The target is a bacterial fimbrial protein, with this sequence: MKPFLRLFFFCIILMHLGSASTMAHDGTVYIVGTVKSKTCIISPDSENLIVRMSDVATGQFTNQKNNTPWEHFAINLENCGAGLNNISTHFEGTPNQGNADLLSLTGGPGYASGVAIGIYNPDKTLIPLGDESQLFTLSNNQLTATLDFYARYLADGGAVSPGTANAAATFILTYA

The starting antibody Fv, its heavy and light chains each numbered sequentially: VH: QVQLQQSGPDVVRPGVSVKISCKGSGYNFTLSRMHWVKQSHAKSLEWIGVIKPKNGETKYNQKFKGKAAITVDKSSSTAYLELARLTSEDSAIYYCASSIPQTIMIYWGQGTSVTVSS VL: DIVLTQSPATLSVTPGDSVSLSCRASQTVFEFLHWYQQKSHESPRLLIKYAEISASGIPSRFSGSGSGTDFTLSINSVETEDFGMYFCQQSFLKPYTFGAGTKLELK

In silico complex, binder last:
Amino acid sequence: MKPFLRLFFFCIILMHLGSASTMAHDGTVYIVGTVKSKTCIISPDSENLIVRMSDVATGQFTNQKNNTPWEHFAINLENCGAGLNNISTHFEGTPNQGNADLLSLTGGPGYASGVAIGIYNPDKTLIPLGDESQLFTLSNNQLTATLDFYARYLADGGAVSPGTANAAATFILTYA
Amino acid sequence: QVQLQQSGPDVVRPGVSVKISCKGSGYNFTLSRMHWVKQSHAKSLEWIGVIKPKNGETKYNQKFKGKAAITVDKSSSTAYLELARLTSEDSAIYYCASSIPQTIMIYWGQGTSVTVSS
Amino acid sequence: DIVLTQSPATLSVTPGDSVSLSCRASQTVFEFLHWYQQKSHESPRLLIKYAEISASGIPSRFSGSGSGTDFTLSINSVETEDFGMYFCQQSFLKPYTFGAGTKLELK
Repeated sequence: MKPFLRLFFFCIILMHLGSASTMAHDGTVYIVGTVKSKTCIISPDSENLIVRMSDVATGQFTNQKNNTPWEHFAINLENCGAGLNNISTHFEGTPNQGNADLLSLTGGPGYASGVAIGIYNPDKTLIPLGDESQLFTLSNNQLTATLDFYARYLADGGAVSPGTANAAATFILTYA
Repeated sequence: QVQLQQSGPDVVRPGVSVKISCKGSGYNFTLSRMHWVKQSHAKSLEWIGVIKPKNGETKYNQKFKGKAAITVDKSSSTAYLELARLTSEDSAIYYCASSIPQTIMIYWGQGTSVTVSS
Repeated sequence: DIVLTQSPATLSVTPGDSVSLSCRASQTVFEFLHWYQQKSHESPRLLIKYAEISASGIPSRFSGSGSGTDFTLSINSVETEDFGMYFCQQSFLKPYTFGAGTKLELK
């Protein structure tokens, strides 16, 4: 480790030792934020956001539609500067090997496989990993903003096996 | 209003290269993705690949690796498709399409006809 | 690559008829299936995204349904401007792939 390293380490692995038996995906998505210039402050409740995912069964992936829950989360902003009209967001993290638009689970012994996390706009359209969200429009002189998203578990095209289903991502805001 | 304006039709001989342009306007070109799609005379549509103008990163359909090269010029908001060593099988209409706000192919150019004539 | 099979290849109808166009995927694409319309001498136009969500500005007579491997585009009361080609496209896995299309034509 470099003794003069001042980098903030965004990749935090959340290990959950669940008492669940056969098919508990006791998953948590840990989202860490970065603001690039102008001119909102990330509200304290959104700086190290934890999105708690509902448990899912492997049967929710196998036949047709992802029947997994839509997990709402929001990034709250405050002290937005005057003249700020639009905000978009992109998420960075380890891409899933089967489908690179999806966020990979952390992985390791006891972790689920064949499953990844999709991050979505409010209209439930996918935000591919590394791509910008839809624009959130601010009224003139709006001082706060809530950027709404959804997360859900998705099959990645591989064989689904049960296990822990945690992941981590960072978010980056773009102001216009 | 979003517009994707493509270069005009080309008639070329076998063995040469052609470069098709697609100029985007009315949206944030740098924050979008630009796709290219081939439509052969049998009306079939084939996805060629995509570029992220922000960093120049590309992904190709394996079928078109070595045939197609996708590039951008951010300063002019223009994407390019270059097709190398043309054969009659490359005769088609080529479309650019933008995924705005980066979800799916929403906006399409008018298409560019390429005819490879021996 | 994921193969999308559209049926029928041609559908001949009279304006006012209601029709259904089928798209079947060779493996599940879940909800990542989109529908496009292409009229003669025009570029494709997005109709339906993510199986069931209408694109902006699309008439309500167009609707989508299905998931996994079996998808349907429904046109309630076909109008004369609806004649043309209809393609399905999957975005679950790259390379993205298209069906061969269904031609909707006047009977």

Nothing here comes from an assay: every structure and every effect on binding is a model's prediction.

We begin with light F30I + Y96R. Phe30, in CDR-L1, rests on target Asn66 and Ala155, while Tyr96, in CDR-L3, only grazes target Asp101. Compared with the starting design, this variant shows a predicted loss of affinity. It has no reliable pose, so we cannot tell whether the lost rings or the added charge are responsible. We keep the starting sequence as our working design.

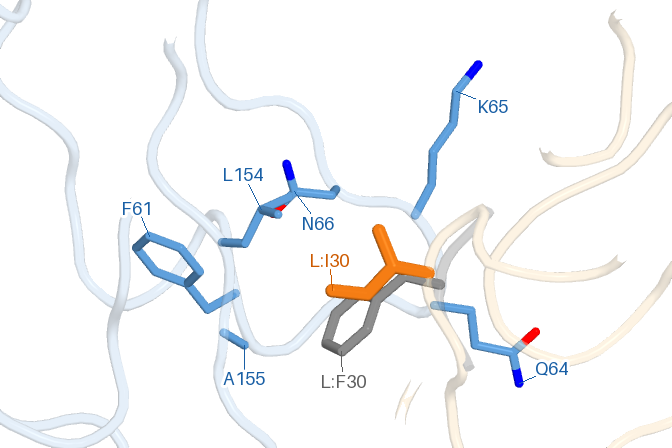
Light F30I near target Asn66 and Ala155, with the old side chain gray, the new one orange and target residues blue. Each close-up shows one of several predicted models, with close polar atoms joined by dashes; the description keeps to bonds found in a majority of the models.

Next come heavy L31M and light F92W + L93E. Heavy Leu31, in CDR-H1, lies against target Glu132 and Thr174. In CDR-L3, Phe92 contacts target Asp156 and Gly157 and makes a backbone hydrogen bond to target Asn99, which Leu93 also touches. When you put these mutations in, predicted affinity falls. The pose is uncertain; a bulkier ring or an acid near target aspartates could be at fault, but neither is tested alone.

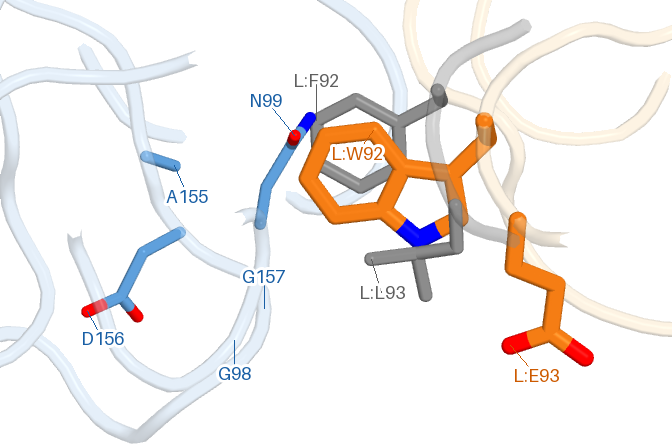
Light F92W + L93E beside target Asn99, Asp156 and Gly157.

Now take light L93F + Y96I, replacing the leucine on target Asn99 and the tyrosine at the edge of target Asp101. Applied to the working design, the pair is predicted to favor binding. Neither new side chain holds a steady contact, but light Thr28 and Ser67 gain hydrogen bonds to the backbone of target Asn63 and Gln64, respectively. The benefit may be indirect, through how the light chain settles. Both mutations are carried forward.

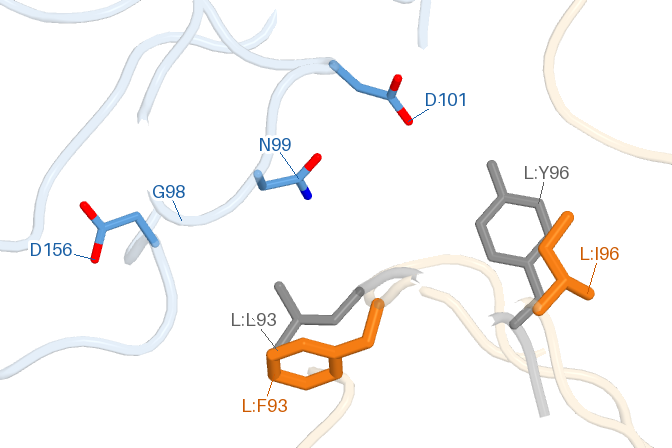
Light L93F + Y96I with target Asn99, Asp101 and Asp156.

Heavy Arg33, in CDR-H1, lies against target Asp131 and forms a salt bridge with it. Under heavy R33E, modelled binding is worse. The glutamate sits close to that same aspartate, so the likely cause is attraction turned into repulsion. Arginine stays.

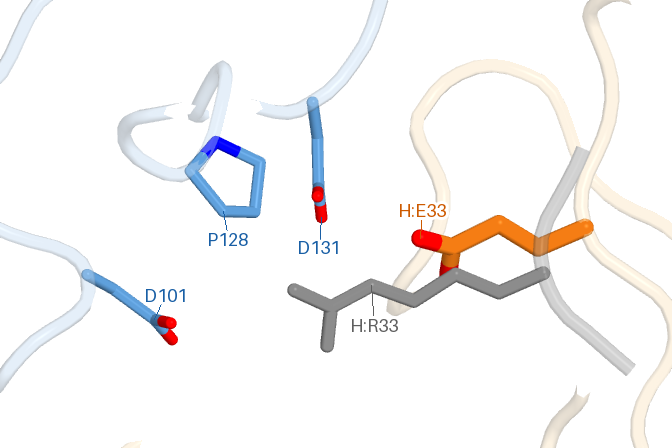
Heavy R33E with target Asp101, Pro128 and Asp131.

Our next variant is heavy L31K, at the leucine touching target Glu132 and Thr174. The result is predicted to be a much looser binder than the working design. You might expect lysine to pair with the glutamate, but no dependable pose emerges, and the contacts offer no explanation.

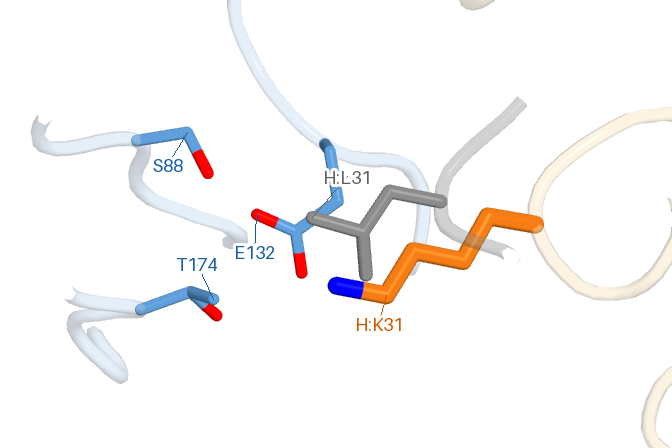
Heavy L31K near target Glu132 and Thr174.

In CDR-H3, heavy Q102K replaces a glutamine that just brushes target Leu126, Pro128 and Glu132. Against the working design, this variant shows a large loss of computed affinity. The model cannot place it with confidence. Perhaps a long, charged side chain is hard to accommodate beside this partly nonpolar target loop.

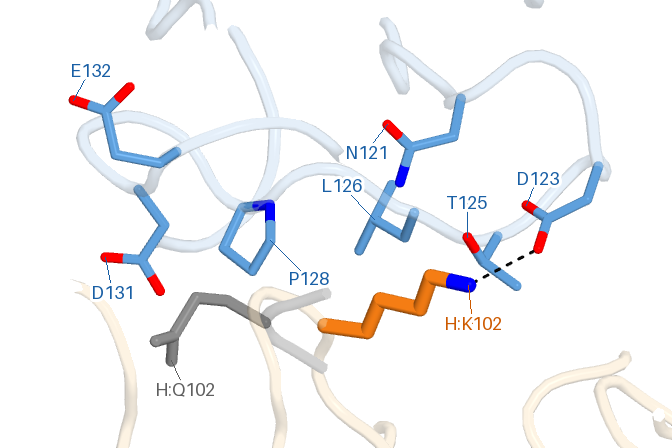
Heavy Q102K with target Leu126, Pro128 and Glu132.

Light F30Y adds a hydroxyl to a ring that now lies on target Ala155 and Gly157. With this mutation in, predicted affinity rises. The tyrosine keeps the Ala155 contact, and elsewhere heavy Lys54 no longer sits near the like charge of target Lys36. That relief may help, though no hydrogen bond from the hydroxyl appears to explain the gain. Tyr30 joins the working design.

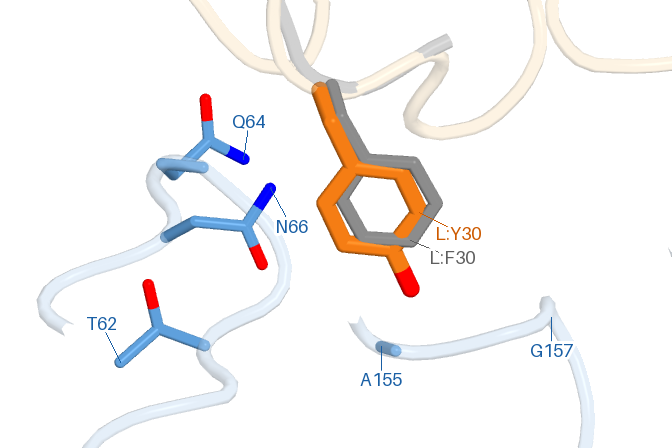
Light F30Y near target Asn66, Ala155 and Gly157.

Consider light Y30F + E31L + I53V. Tyr30 rests on target Ala155, its neighbor Glu31 hydrogen-bonds to target Asn66 and salt-bridges to target Arg152, and Ile53, in CDR-L2, skims target Asp123 and Lys124. Together, the mutations strongly disfavor binding in the model. No trustworthy pose remains. Besides undoing the previous gain, this variant faces the target arginine with a leucine that cannot pair with it, a plausible cost, though not an isolated one.

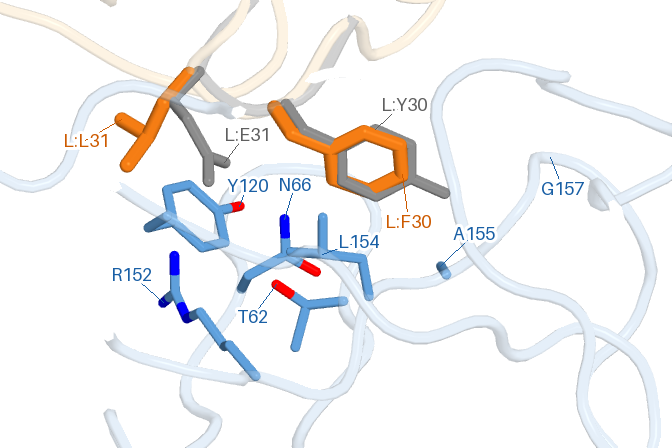
Light Y30F + E31L, laid onto the earlier design's pose, with target Asn66, Arg152 and Ala155.

Then we have heavy L31E and light F92G + F93L. Heavy Leu31 touches target Glu132, light Phe92 touches target Asp156, and light Phe93 has no steady partner. Under these mutations, predicted binding is far worse. Without a reliable pose we can only infer: an acid beside Glu132 may be repelled, and glycine removes a packing ring while loosening CDR-L3.

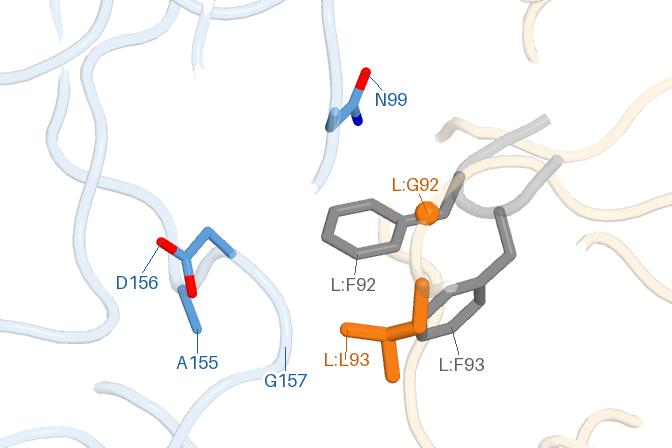
Light F92G + F93L with target Asn99, Asp156 and Gly157.

Here is heavy L31N, which swaps the leucine on target Glu132 for a polar amide. The model makes it a looser binder than the working design. The asparagine merely grazes target Arg6, so the lost packing on Glu132 may be the cost. We leave it aside.

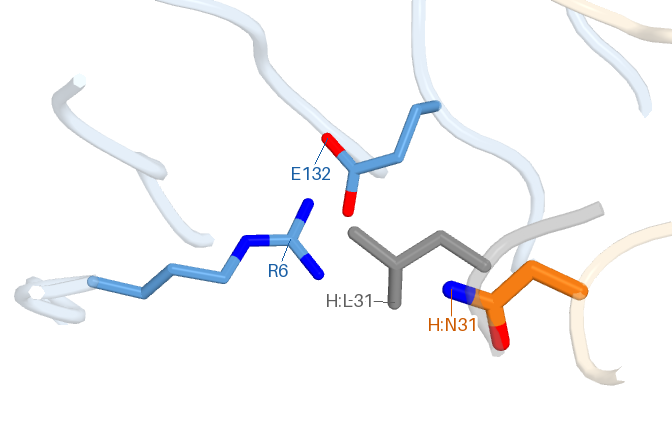
Heavy L31N with target Arg6 and Glu132.

Heavy R33F puts an aromatic ring in place of the arginine paired with target Asp131. Relative to the working design, it shows a large predicted loss of affinity. The pose is unresolved, but as with glutamate, the positive charge is gone, and bulk alone seems no substitute.

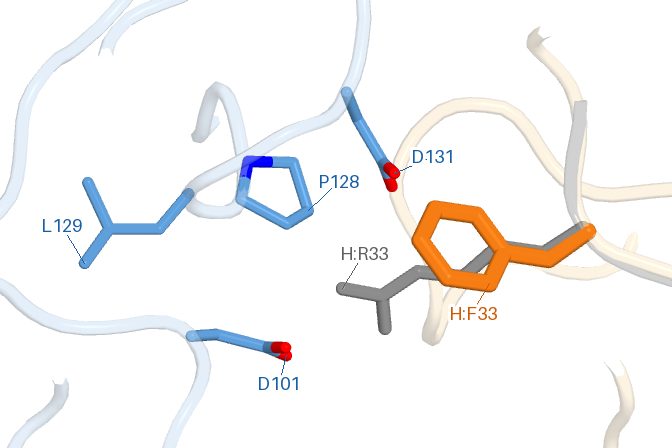
Heavy R33F, laid onto the earlier design's pose, near target Asp101, Pro128 and Asp131.

Now for heavy L31N + Q102G + I104P. Leu31 lies on target Glu132, while Gln102 and Ile104, both in CDR-H3, make no steady contact. When you put these in, predicted affinity rises sharply. Asn31 just reaches target Glu132, Gly102 lightly touches target Asn121, Thr125, Leu126 and Gln134, and Pro104 has no steady partner.

The pose also shifts. Heavy Arg33 gains packing on target Pro128, and light Tyr30 now rests on target Leu154 and hydrogen-bonds to the backbone of target Ala155. Meanwhile, light Thr28, Ser67 and Gly68 lose their hydrogen bonds to the backbone of target Asn63 and Gln64. Since L31N alone was unfavorable, the CDR-H3 mutations probably matter: glycine allows more backbone angles and proline fewer, which could reshape the loop. We cannot separate their roles, and all three mutations go forward.

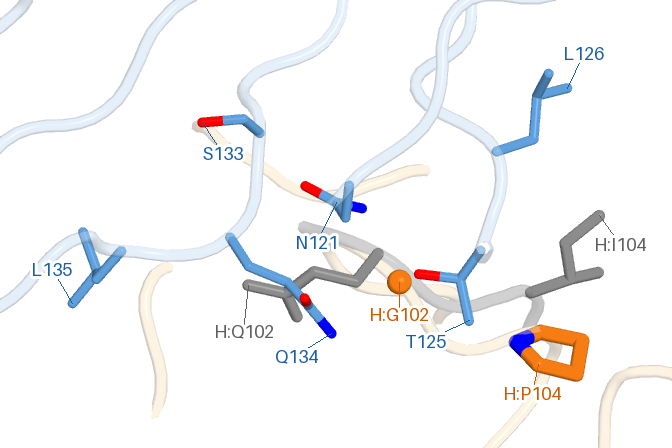
Heavy Q102G + I104P with target Asn121, Thr125, Leu126 and Gln134.

Light E52D shortens a CDR-L2 glutamate that has no steady target contact in this pose. Applied to the working design, it is predicted to be about neutral for binding. Aspartate finds no partner either, which probably explains the indifference. We keep glutamate.

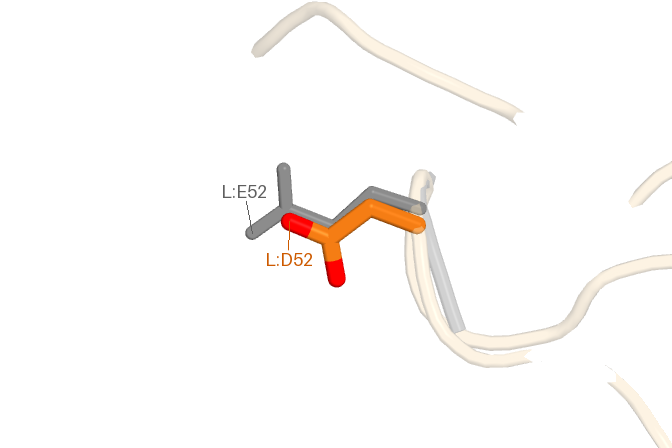
Light E52D, with no target residue close enough to be drawn.

We turn to heavy R33Y and light Y30L + F92V. Heavy Arg33 now salt-bridges to target Asp101 and Asp131 and lies on target Pro128. Light Tyr30 contacts target Asn66 and Leu154 and bonds to the Ala155 backbone. Light Phe92 sits against target Leu102 and Leu154, with its backbone hydrogen bond to target Asn99. Under this combination, computed binding is much worse. No convincing pose is found. Losing the charge fits the other position 33 variants, but the missing light-chain rings may contribute too.

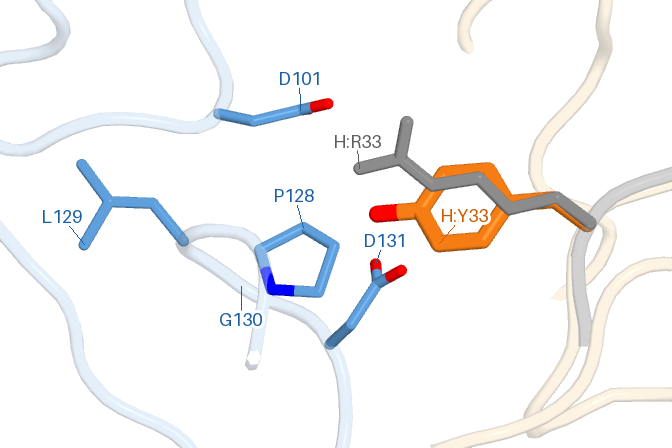
Heavy R33Y, laid onto the earlier design's pose, with target Asp101, Pro128 and Asp131.

So the best design carries heavy L31N + Q102G + I104P and light F30Y + L93F + Y96I. It is predicted to bind far better than the start, with a confidently modelled interface: VH: QVQLQQSGPDVVRPGVSVKISCKGSGYNFTNSRMHWVKQSHAKSLEWIGVIKPKNGETKYNQKFKGKAAITVDKSSSTAYLELARLTSEDSAIYYCASSIPGTPMIYWGQGTSVTVSS VL: DIVLTQSPATLSVTPGDSVSLSCRASQTVYEFLHWYQQKSHESPRLLIKYAEISASGIPSRFSGSGSGTDFTLSINSVETEDFGMYFCQQSFFKPITFGAGTKLELK

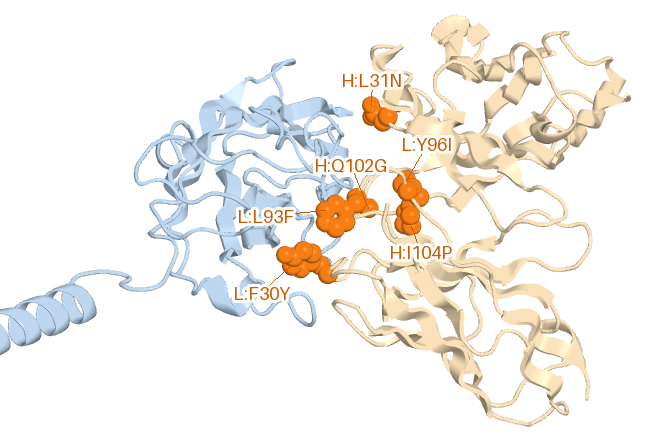
The final complex, target pale blue and binder pale orange, with side chains that differ from the start shown as orange spheres.

What does this target want? The predictions favor positive charges facing its acidic loop residues. Heavy Arg33, pairing with target Asp101 and Asp131, has the clearest support. Heavy Lys52, heavy Lys54 and light Lys94 pair with target Asp131, Glu132 and Asp101, respectively, though they were never varied. Target Arg152 is met by an acid, light Glu31, which also hydrogen-bonds to target Tyr120.

The predictions also favor light-chain aromatics. Tyr30, Phe32 and Phe92 gather on target Leu154, Phe32 and Tyr50 cover target Leu126, and Phe93 reaches target Gly157. In CDR-H3, heavy Pro101 rests on target Glu132 and Gln134, and glycine at 102 with proline at 104 is favored as part of a set with heavy Asn31.

The model argues against an acid or a ring at heavy 33, and against lysine at heavy 31 or 102, so positive charge is not welcome everywhere. More tentatively, because these changes came only in combinations, it disfavors giving up the rings at light 30 and 92 or the acid at light 31.